# Changing a minibinder against a protein tyrosine phosphatase

Our target was a protein tyrosine phosphatase from Burkholderiaceae.

Target sequence: MIKRVLVVCAGNVCRSPMAEALFAQRLGTVTVESAGITAMIGHSADPMAVTLMRERGLDVRPHRARQLVTWMAATADLVLVMDRLQKQFIEQRFATLYGRVYRLGEFSTLSGHMDGSDIPDPYRKDRAAFEESLSLIEVGVDVWSARIASVSGAASVPPVPDSDAGPSAP

Starting binder: QDLSGLSKATLKKILKLLKKAVKKMTSKKDLINAVLQLEVIVVSYKRANRDDGDDDEEEDEKFYDSVHDVYQLVKEKFNQ

Predicted complex (target, then binder):
Amino acid sequence: MIKRVLVVCAGNVCRSPMAEALFAQRLGTVTVESAGITAMIGHSADPMAVTLMRERGLDVRPHRARQLVTWMAATADLVLVMDRLQKQFIEQRFATLYGRVYRLGEFSTLSGHMDGSDIPDPYRKDRAAFEESLSLIEVGVDVWSARIASVSGAASVPPVPDSDAGPSAP
Amino acid sequence: QDLSGLSKATLKKILKLLKKAVKKMTSKKDLINAVLQLEVIVVSYKRANRDDGDDDEEEDEKFYDSVHDVYQLVKEKFNQ
């Protein structure tokens, strides 16, 4: 069902590394990775992202930013992006992803933001800006983790017992 | 969609030209294409061999700051 999730932001240093770590913590059997549309290739996660993840018991110091490329798109079952621009760009750039790209905040209807779904970029901003983005990321991660688990549970229909070991057993 | 072979200095000039173009853009189609151009510039910048000079990190940081500024301008116009 959903086995590979790709989280995308612009630089792959502020938002998507945090989302990746949070998803990995929640989704034990799902491979979660991240990339950037205009990545700061080879850079570590932003120091504030490292700090905030450490406060949540997660270590993102091994993260290195990487550019979103065709093979990553081809292998992802679900792509989660930060805003409407990223969604439309990725759907046009990688036609095989049409219908598999959603905003991380797509289903966060209880958010305080009126446009409902976009997660602001805290790059070069202070801790408060990172905490705002992280709060939205955490909601999105929780909502999507439940949806991913629900789809996996729906795919795991218990075997129907055969009456008298019918020919289509088990 | 490939700017290979261009110097980091030339790519910075192309980025400045893109910024000027984005300021005049009004269609979502053009704004999406601007993101594609940003992607090409960023990938080409990484491929343009890293200078071994003492100021490469500062110069790279300024480049990525400019990429961020252009991306934010595109996003702001896209959401209007």
């Amino acid at each position: 069902m959903i086995k590979r999730v790709l989280v995308v932001c612009a630089g792959n240093v502020c938002r998507s590394p945090m989302a990746e770590a949070l998803f990995a913590q929640r989704l034990g059997t799902v491979t979660v990775e991240s990339a950037g549309i205009t990545a700061m290739i080879g850079h570590s996660a932003d120091p504030m992202a490292v700090t905030l993840m450490r406060e949540r018991g997660l270590d993102v110091r091994p993260h290195r930013a990487r550019q979103l490329v065709t093979w990553m798109a081809a292998t992802a079952d679900l792509v989660l992006v930060m805003d409407r621009l990223q969604k439309q760009f990725i759907e046009q750039r990688f036609a095989t992803l049409y219908g598999r790209v959603y905003r991380l905040g797509e289903f966060s209807t209880l958010s305080g933001h009126m446009d409902g779904s976009d997660i602001p970029d805290p790059y070069r901003k202070d801790r408060a800006a990172f905490e705002e983005s992280l709060s939205l990321i955490e909601v999105g991660v929780d909502v999507w983790s439940a949806r991913i688990a629900s789809v996996s549970g729906a795919a795991s229909v218990p075997p129907v017992p055969d009456s008298d070991a019918g020919p289509s057993a088990p | 969609q490939d700017l290979s072979g261009l110097s980091k200095a030339t790519l910075k000039k192309i980025l400045k030209l893109l910024k000027k173009a984005v300021k005049k853009m009004t269609s979502k189609k053009d704004l999406i294409n601007a993101v594609l151009q940003l992607e090409v510039i960023v990938v080409s910048y990484k491929r343009a061999n890293r200078d071994d000079g003492d100021d490469d990190e500062e110069e790279d940081e300024k480049f990525y700051d400019s990429v961020h500024d252009v991306y934010q301008l595109v996003k702001e116009k896209f959401n209007q």

The structures and outcomes that follow are all computed predictions, untested by experiment.

## V to T at position 42

Each round changed the template, the best design so far, beginning with the starting binder. Take V to T at position 42, in the binder's second helix, where valine rested against target T38. The change was predicted to weaken binding. Threonine still touched T38 and is about the same size, so its hydroxyl probably suited this spot less than valine's methyl.

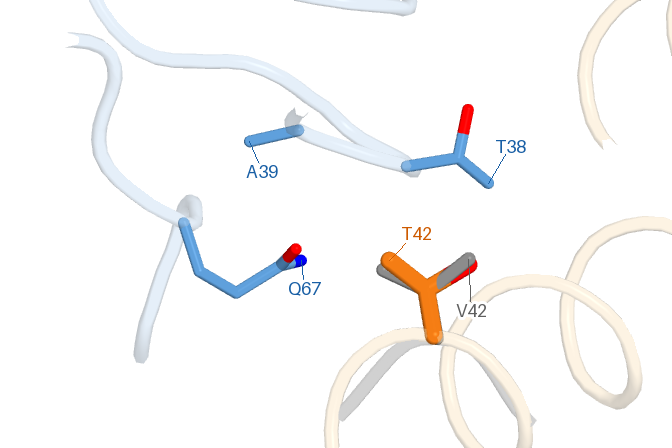
V to T at position 42, with the old side chain gray, the new one orange, and target T38, A39 and Q67 blue. Only one of the repeated predictions is pictured each time, with dashes for its possible hydrogen bonds; the text counts only contacts that most of the models share.

## Y to N at position 64

Over on the third helix, Y to N at position 64 replaced a ring lying against target M40 and H43. Carrying asparagine, the binder was expected to attach far less firmly. It still reached M40 and hydrogen-bonded to H43, but that apparently could not replace a broad aromatic surface.

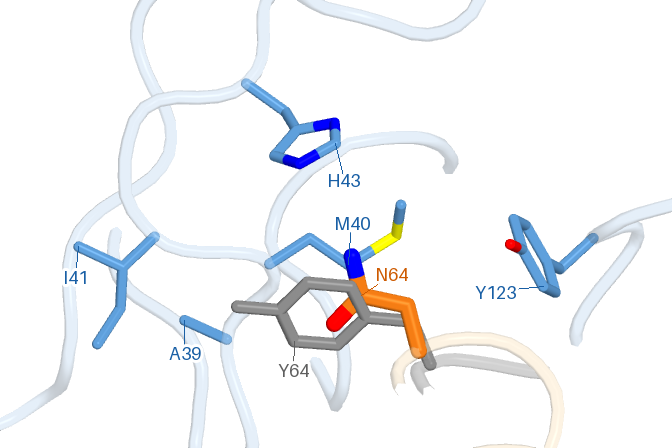
Y to N at position 64, beside target M40, H43 and Y123.

## V to Q at position 42

V to Q at position 42 brought us back to the valine on target T38. It left a weaker binder in the prediction. Glutamine kept that contact and hydrogen-bonded to the backbone of target A39. Elsewhere, new contacts appeared, but binder Y64 lost target H43 and binder V74 lost target L85, so the longer, polar side chain may have unsettled the fit.

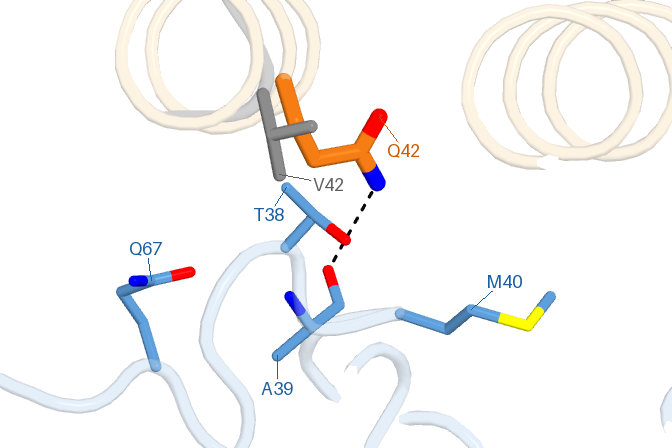
V to Q at position 42, beside target T38 and A39.

## L to M at position 38

L to M at position 38 concerned a second-helix leucine that only grazed target T38. For predicted binding, it put the binder on par with the template, and was not kept. Flexible methionine settled against T38, but the added contact seemed to be worth little.

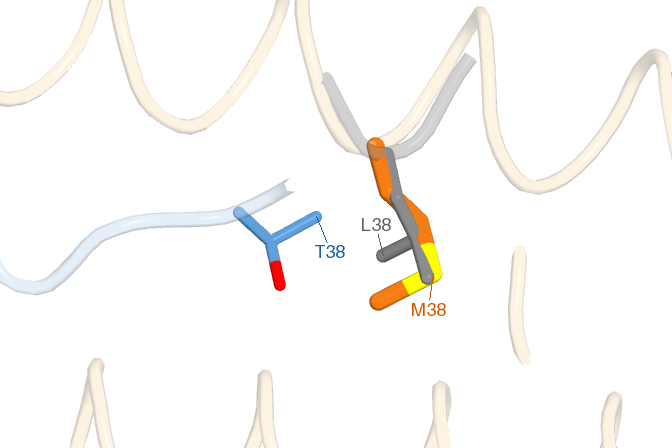
L to M at position 38, beside target T38.

## E to N at position 39

Next door, E to N at position 39 replaced a glutamate that formed a salt bridge with target R93. This greatly weakened modelled binding. Asparagine hydrogen-bonded to the backbone of target I37 instead. Being shorter and neutral, it could not supply the charge pairing, which likely explained the loss.

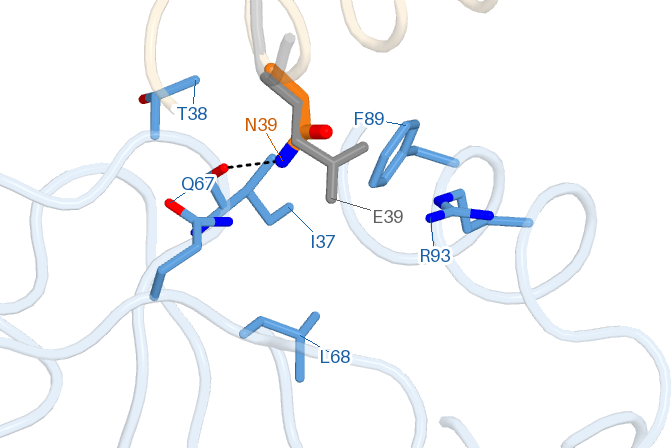
E to N at position 39, beside target I37 and R93.

## Y to K at position 71

Now consider Y to K at position 71. This third-helix tyrosine sat against target A10 and L85 and hydrogen-bonded to Q86. With lysine, the binder was predicted to hold on much less firmly. Its placement was too uncertain to read contacts from, though a flexible, charged chain was plausibly a poor match for that largely nonpolar patch.

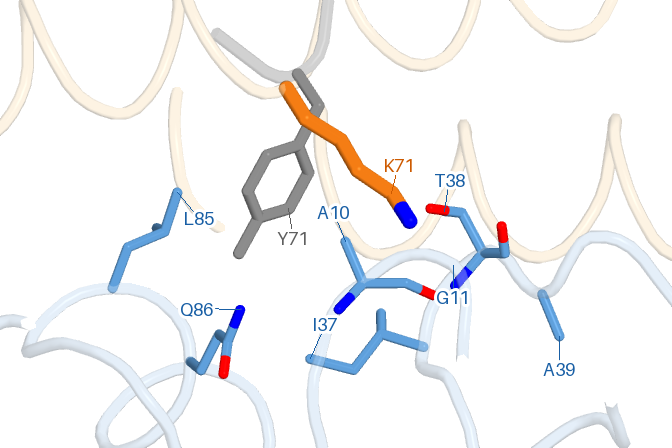
Y to K at position 71, laid onto the template's pose, beside target A10, L85 and Q86.

## F to P at position 78

F to P at position 78, near the end of the third helix, replaced a ring touching target R84, L85 and Q88. That left a weaker binder, as computed. Proline made no lasting contact with the target. Lost packing was the likely cause, and proline may also have disturbed the helix.

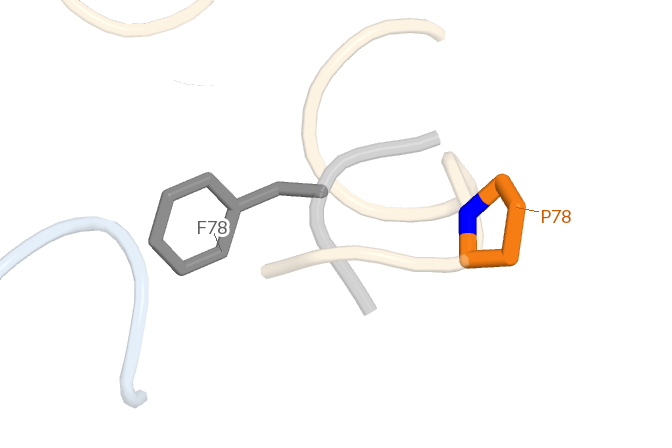
F to P at position 78, with the old binder laid onto the new pose and no target residue near enough to draw.

## L to F at position 38

L to F at position 38 revisited the leucine that skimmed target T38. In modelled binding, it made the binder far inferior to the template. No reliable pose emerged. Since methionine had been tolerated, we might suspect that a rigid, bulky ring was harder to accommodate.

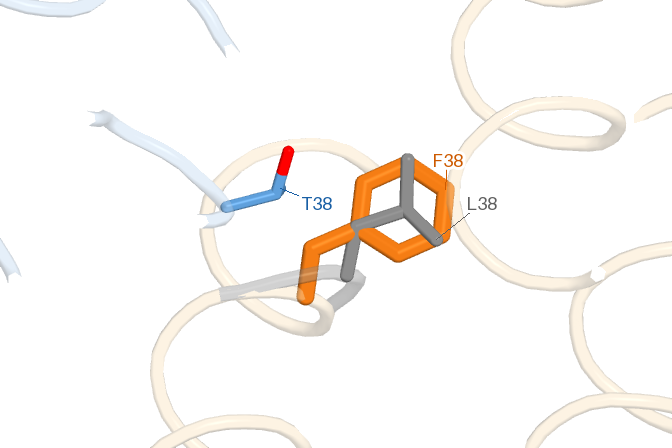
L to F at position 38, beside target T38.

## Y to F at position 71

Y to F at position 71 removed just the hydroxyl from the tyrosine contacting target A10, L85 and Q86. The change weakened predicted binding. The ring kept A10 and L85 and even added target I37 and T38, but the hydrogen bond to Q86 was gone. That bond apparently mattered more than the extra packing.

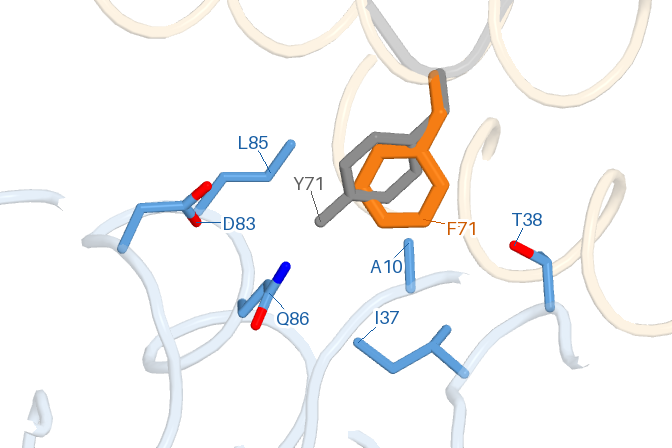
Y to F at position 71, beside target A10, I37, T38, L85 and Q86.

## Y to I at position 64

Y to I at position 64 put a branched hydrocarbon where the ring had met target M40 and H43. Carrying it, the binder was expected to attach far less firmly. It could not be placed with confidence, but alongside the asparagine round, this suggested that neither hydrophobicity nor hydrogen bonding alone could stand in for tyrosine.

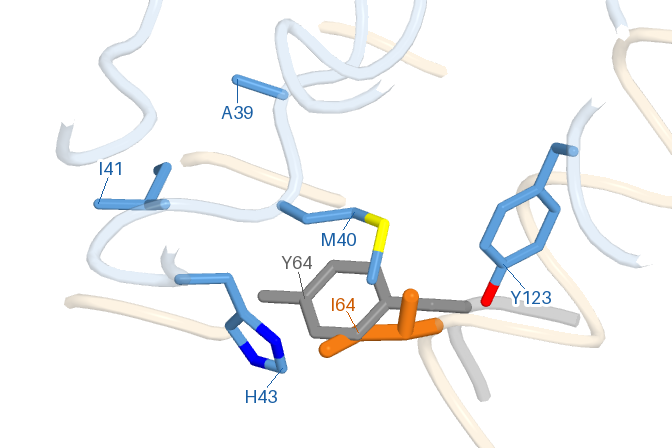
Y to I at position 64, beside target M40 and H43.

## Y to M at position 71

Y to M at position 71 again replaced the tyrosine spanning target A10, L85 and Q86. It left a much weaker binder in the prediction. Methionine touched only target T38. Phenylalanine had cost less, so the ring itself probably helped hold A10 and L85.

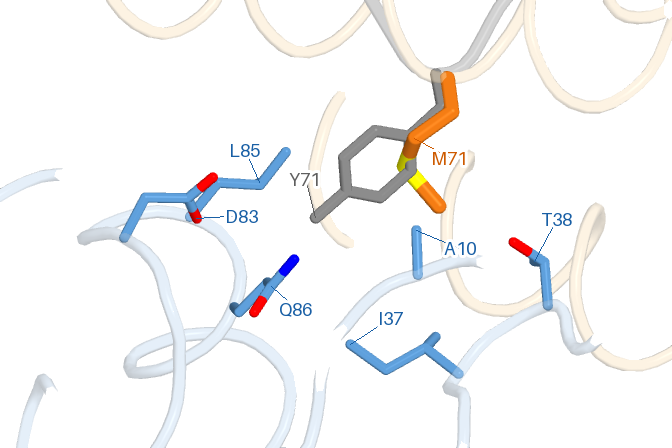
Y to M at position 71, beside target A10, T38 and L85.

## E to Q at position 61

E to Q at position 61 neutralized a third-helix glutamate that had no consistent partner on the target. For predicted binding, this made the binder superior to the template, and it became the new template. Glutamine hydrogen-bonded to target Y123. Its amide can donate a hydrogen bond as well as accept one, which, along with the removed charge, may explain the gain.

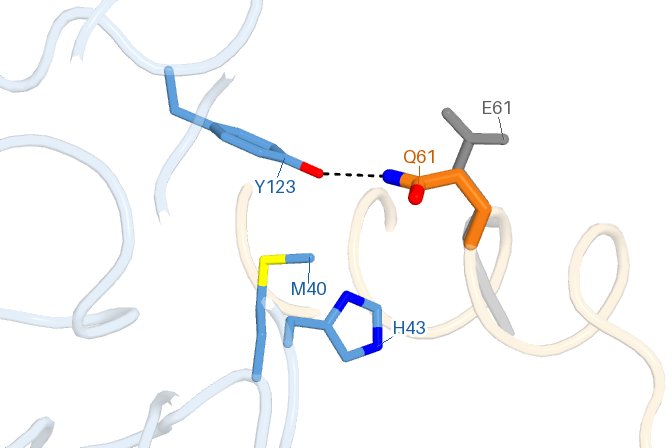
E to Q at position 61, beside target M40, H43 and Y123.

## F to L at position 78

F to L at position 78 put a smaller hydrophobic group in place of the ring on target R84, L85 and Q88. This sharply weakened computed binding. Leucine held only L85, and presumably lacked the reach to cover the rest of the patch.

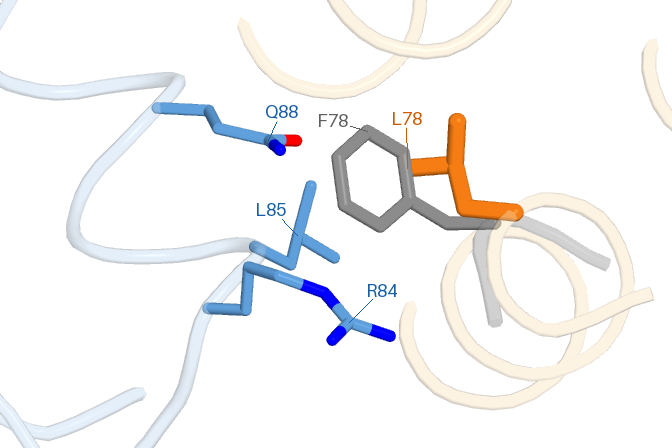
F to L at position 78, beside target R84, L85 and Q88.

## I to L at position 32

I to L at position 32 moved a branch in a second-helix side chain nestled against target Q88, F89 and Q92. With leucine, the binder was predicted to attach more firmly, and the change joined Q61 in the template. Leucine touched the same residues, so the contacts did not explain the gain; its greater preference for helices is one possibility.

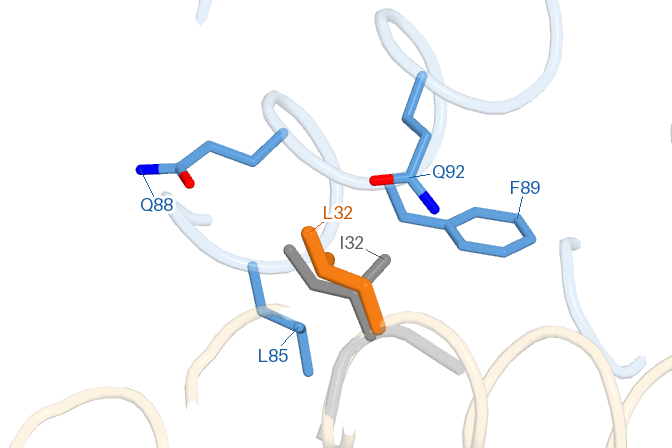
I to L at position 32, beside target Q88, F89 and Q92.

## V to T at position 42, revisited

On this template, V to T at position 42 came up again, with valine still against target T38. It left a weaker binder, as modelled. Threonine kept T38, and binder V67 now reached it too, yet polarity at position 42 again seemed unwelcome.

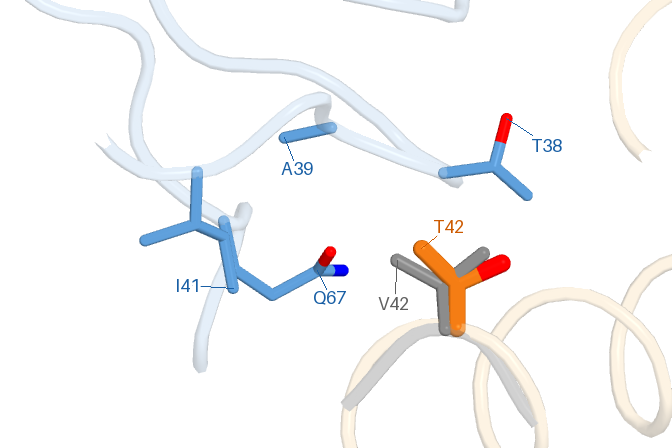
V to T at position 42, beside target T38, A39, I41 and Q67.

## F to R at position 78

F to R at position 78 replaced a ring that now lay on target L85 and Q88. In expected binding, it made the binder far inferior to the template. Arginine touched L85 and hydrogen-bonded to Q88, but brought positive charge close to target R84, while binder K75 lost its contact with L85. Repulsion and poorer packing probably both contributed.

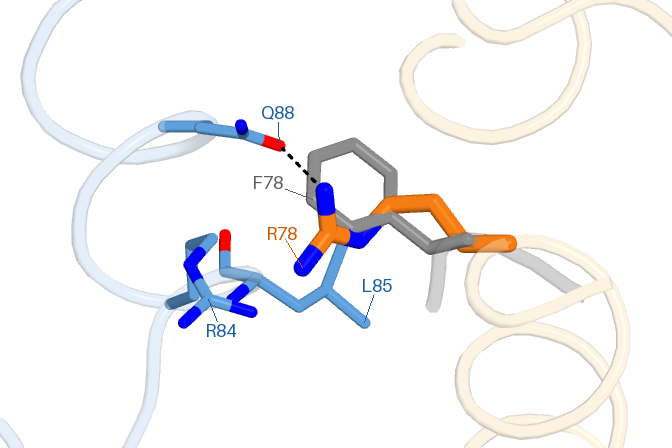
F to R at position 78, beside target R84, L85 and Q88.

## K to H at position 46

K to H at position 46 exchanged a second-helix lysine leaning on target I41. It left predicted binding essentially unchanged, so lysine stayed. Histidine also met I41, suggesting that either side chain offered enough surface there.

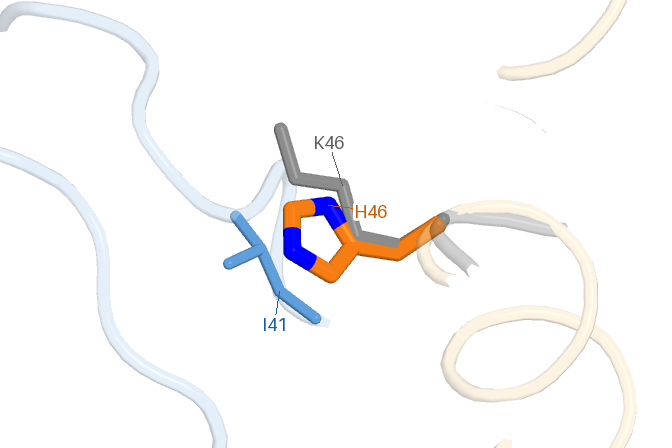
K to H at position 46, beside target I41.

## K to I at position 75

K to I at position 75 replaced a third-helix lysine that touched target L85 and formed a salt bridge with D83, but sat near the target's positive R15. Carrying isoleucine, the binder was expected to attach about as firmly, and the template stood. Only the L85 contact remained, so losing an attraction and relieving a repulsion may have cancelled out.

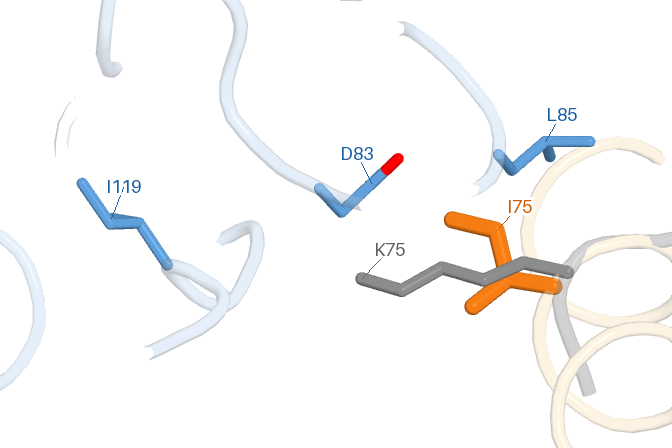
K to I at position 75, beside target D83, L85 and I119.

## The design with Q61 and L32

The best design carried E to Q at position 61 and I to L at position 32. It was predicted to bind far better than the start, with a confidently modelled interface.

Its sequence: QDLSGLSKATLKKILKLLKKAVKKMTSKKDLLNAVLQLEVIVVSYKRANRDDGDDDEEEDQKFYDSVHDVYQLVKEKFNQ

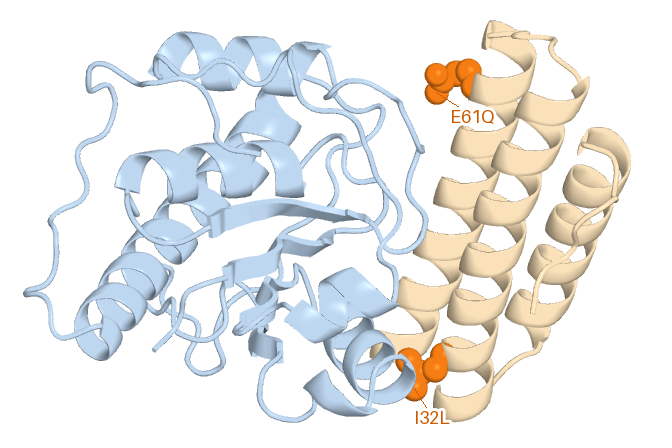
The whole complex, with the target pale blue, the binder pale orange, and binder L32 and Q61 as orange spheres.

So what did this target want? On the binder's third helix, the predictions favored aromatic rings: Y64 against target M40 and H43, Y71 against target A10 and L85 with its hydroxyl reaching Q86, and F78 across target L85 and Q88. They also preferred neutral glutamine at position 61, facing target Y123. Binder D65 and H68 contacted the target loop bearing D121, Y123 and R124, but were never varied.

On the second helix, they favored leucine at position 32, negative E39 opposite target R93, and small, nonpolar V42 on target T38. Binder positions 46 and 75 each tolerated the one alternative tried.

The predictions argued against giving up any of those rings or the salt bridge to target R93, and against a polar residue at binder position 42, a bulky ring at 38, or a positive charge at 78. A new hydrogen bond did not make up for losing a well-matched side chain.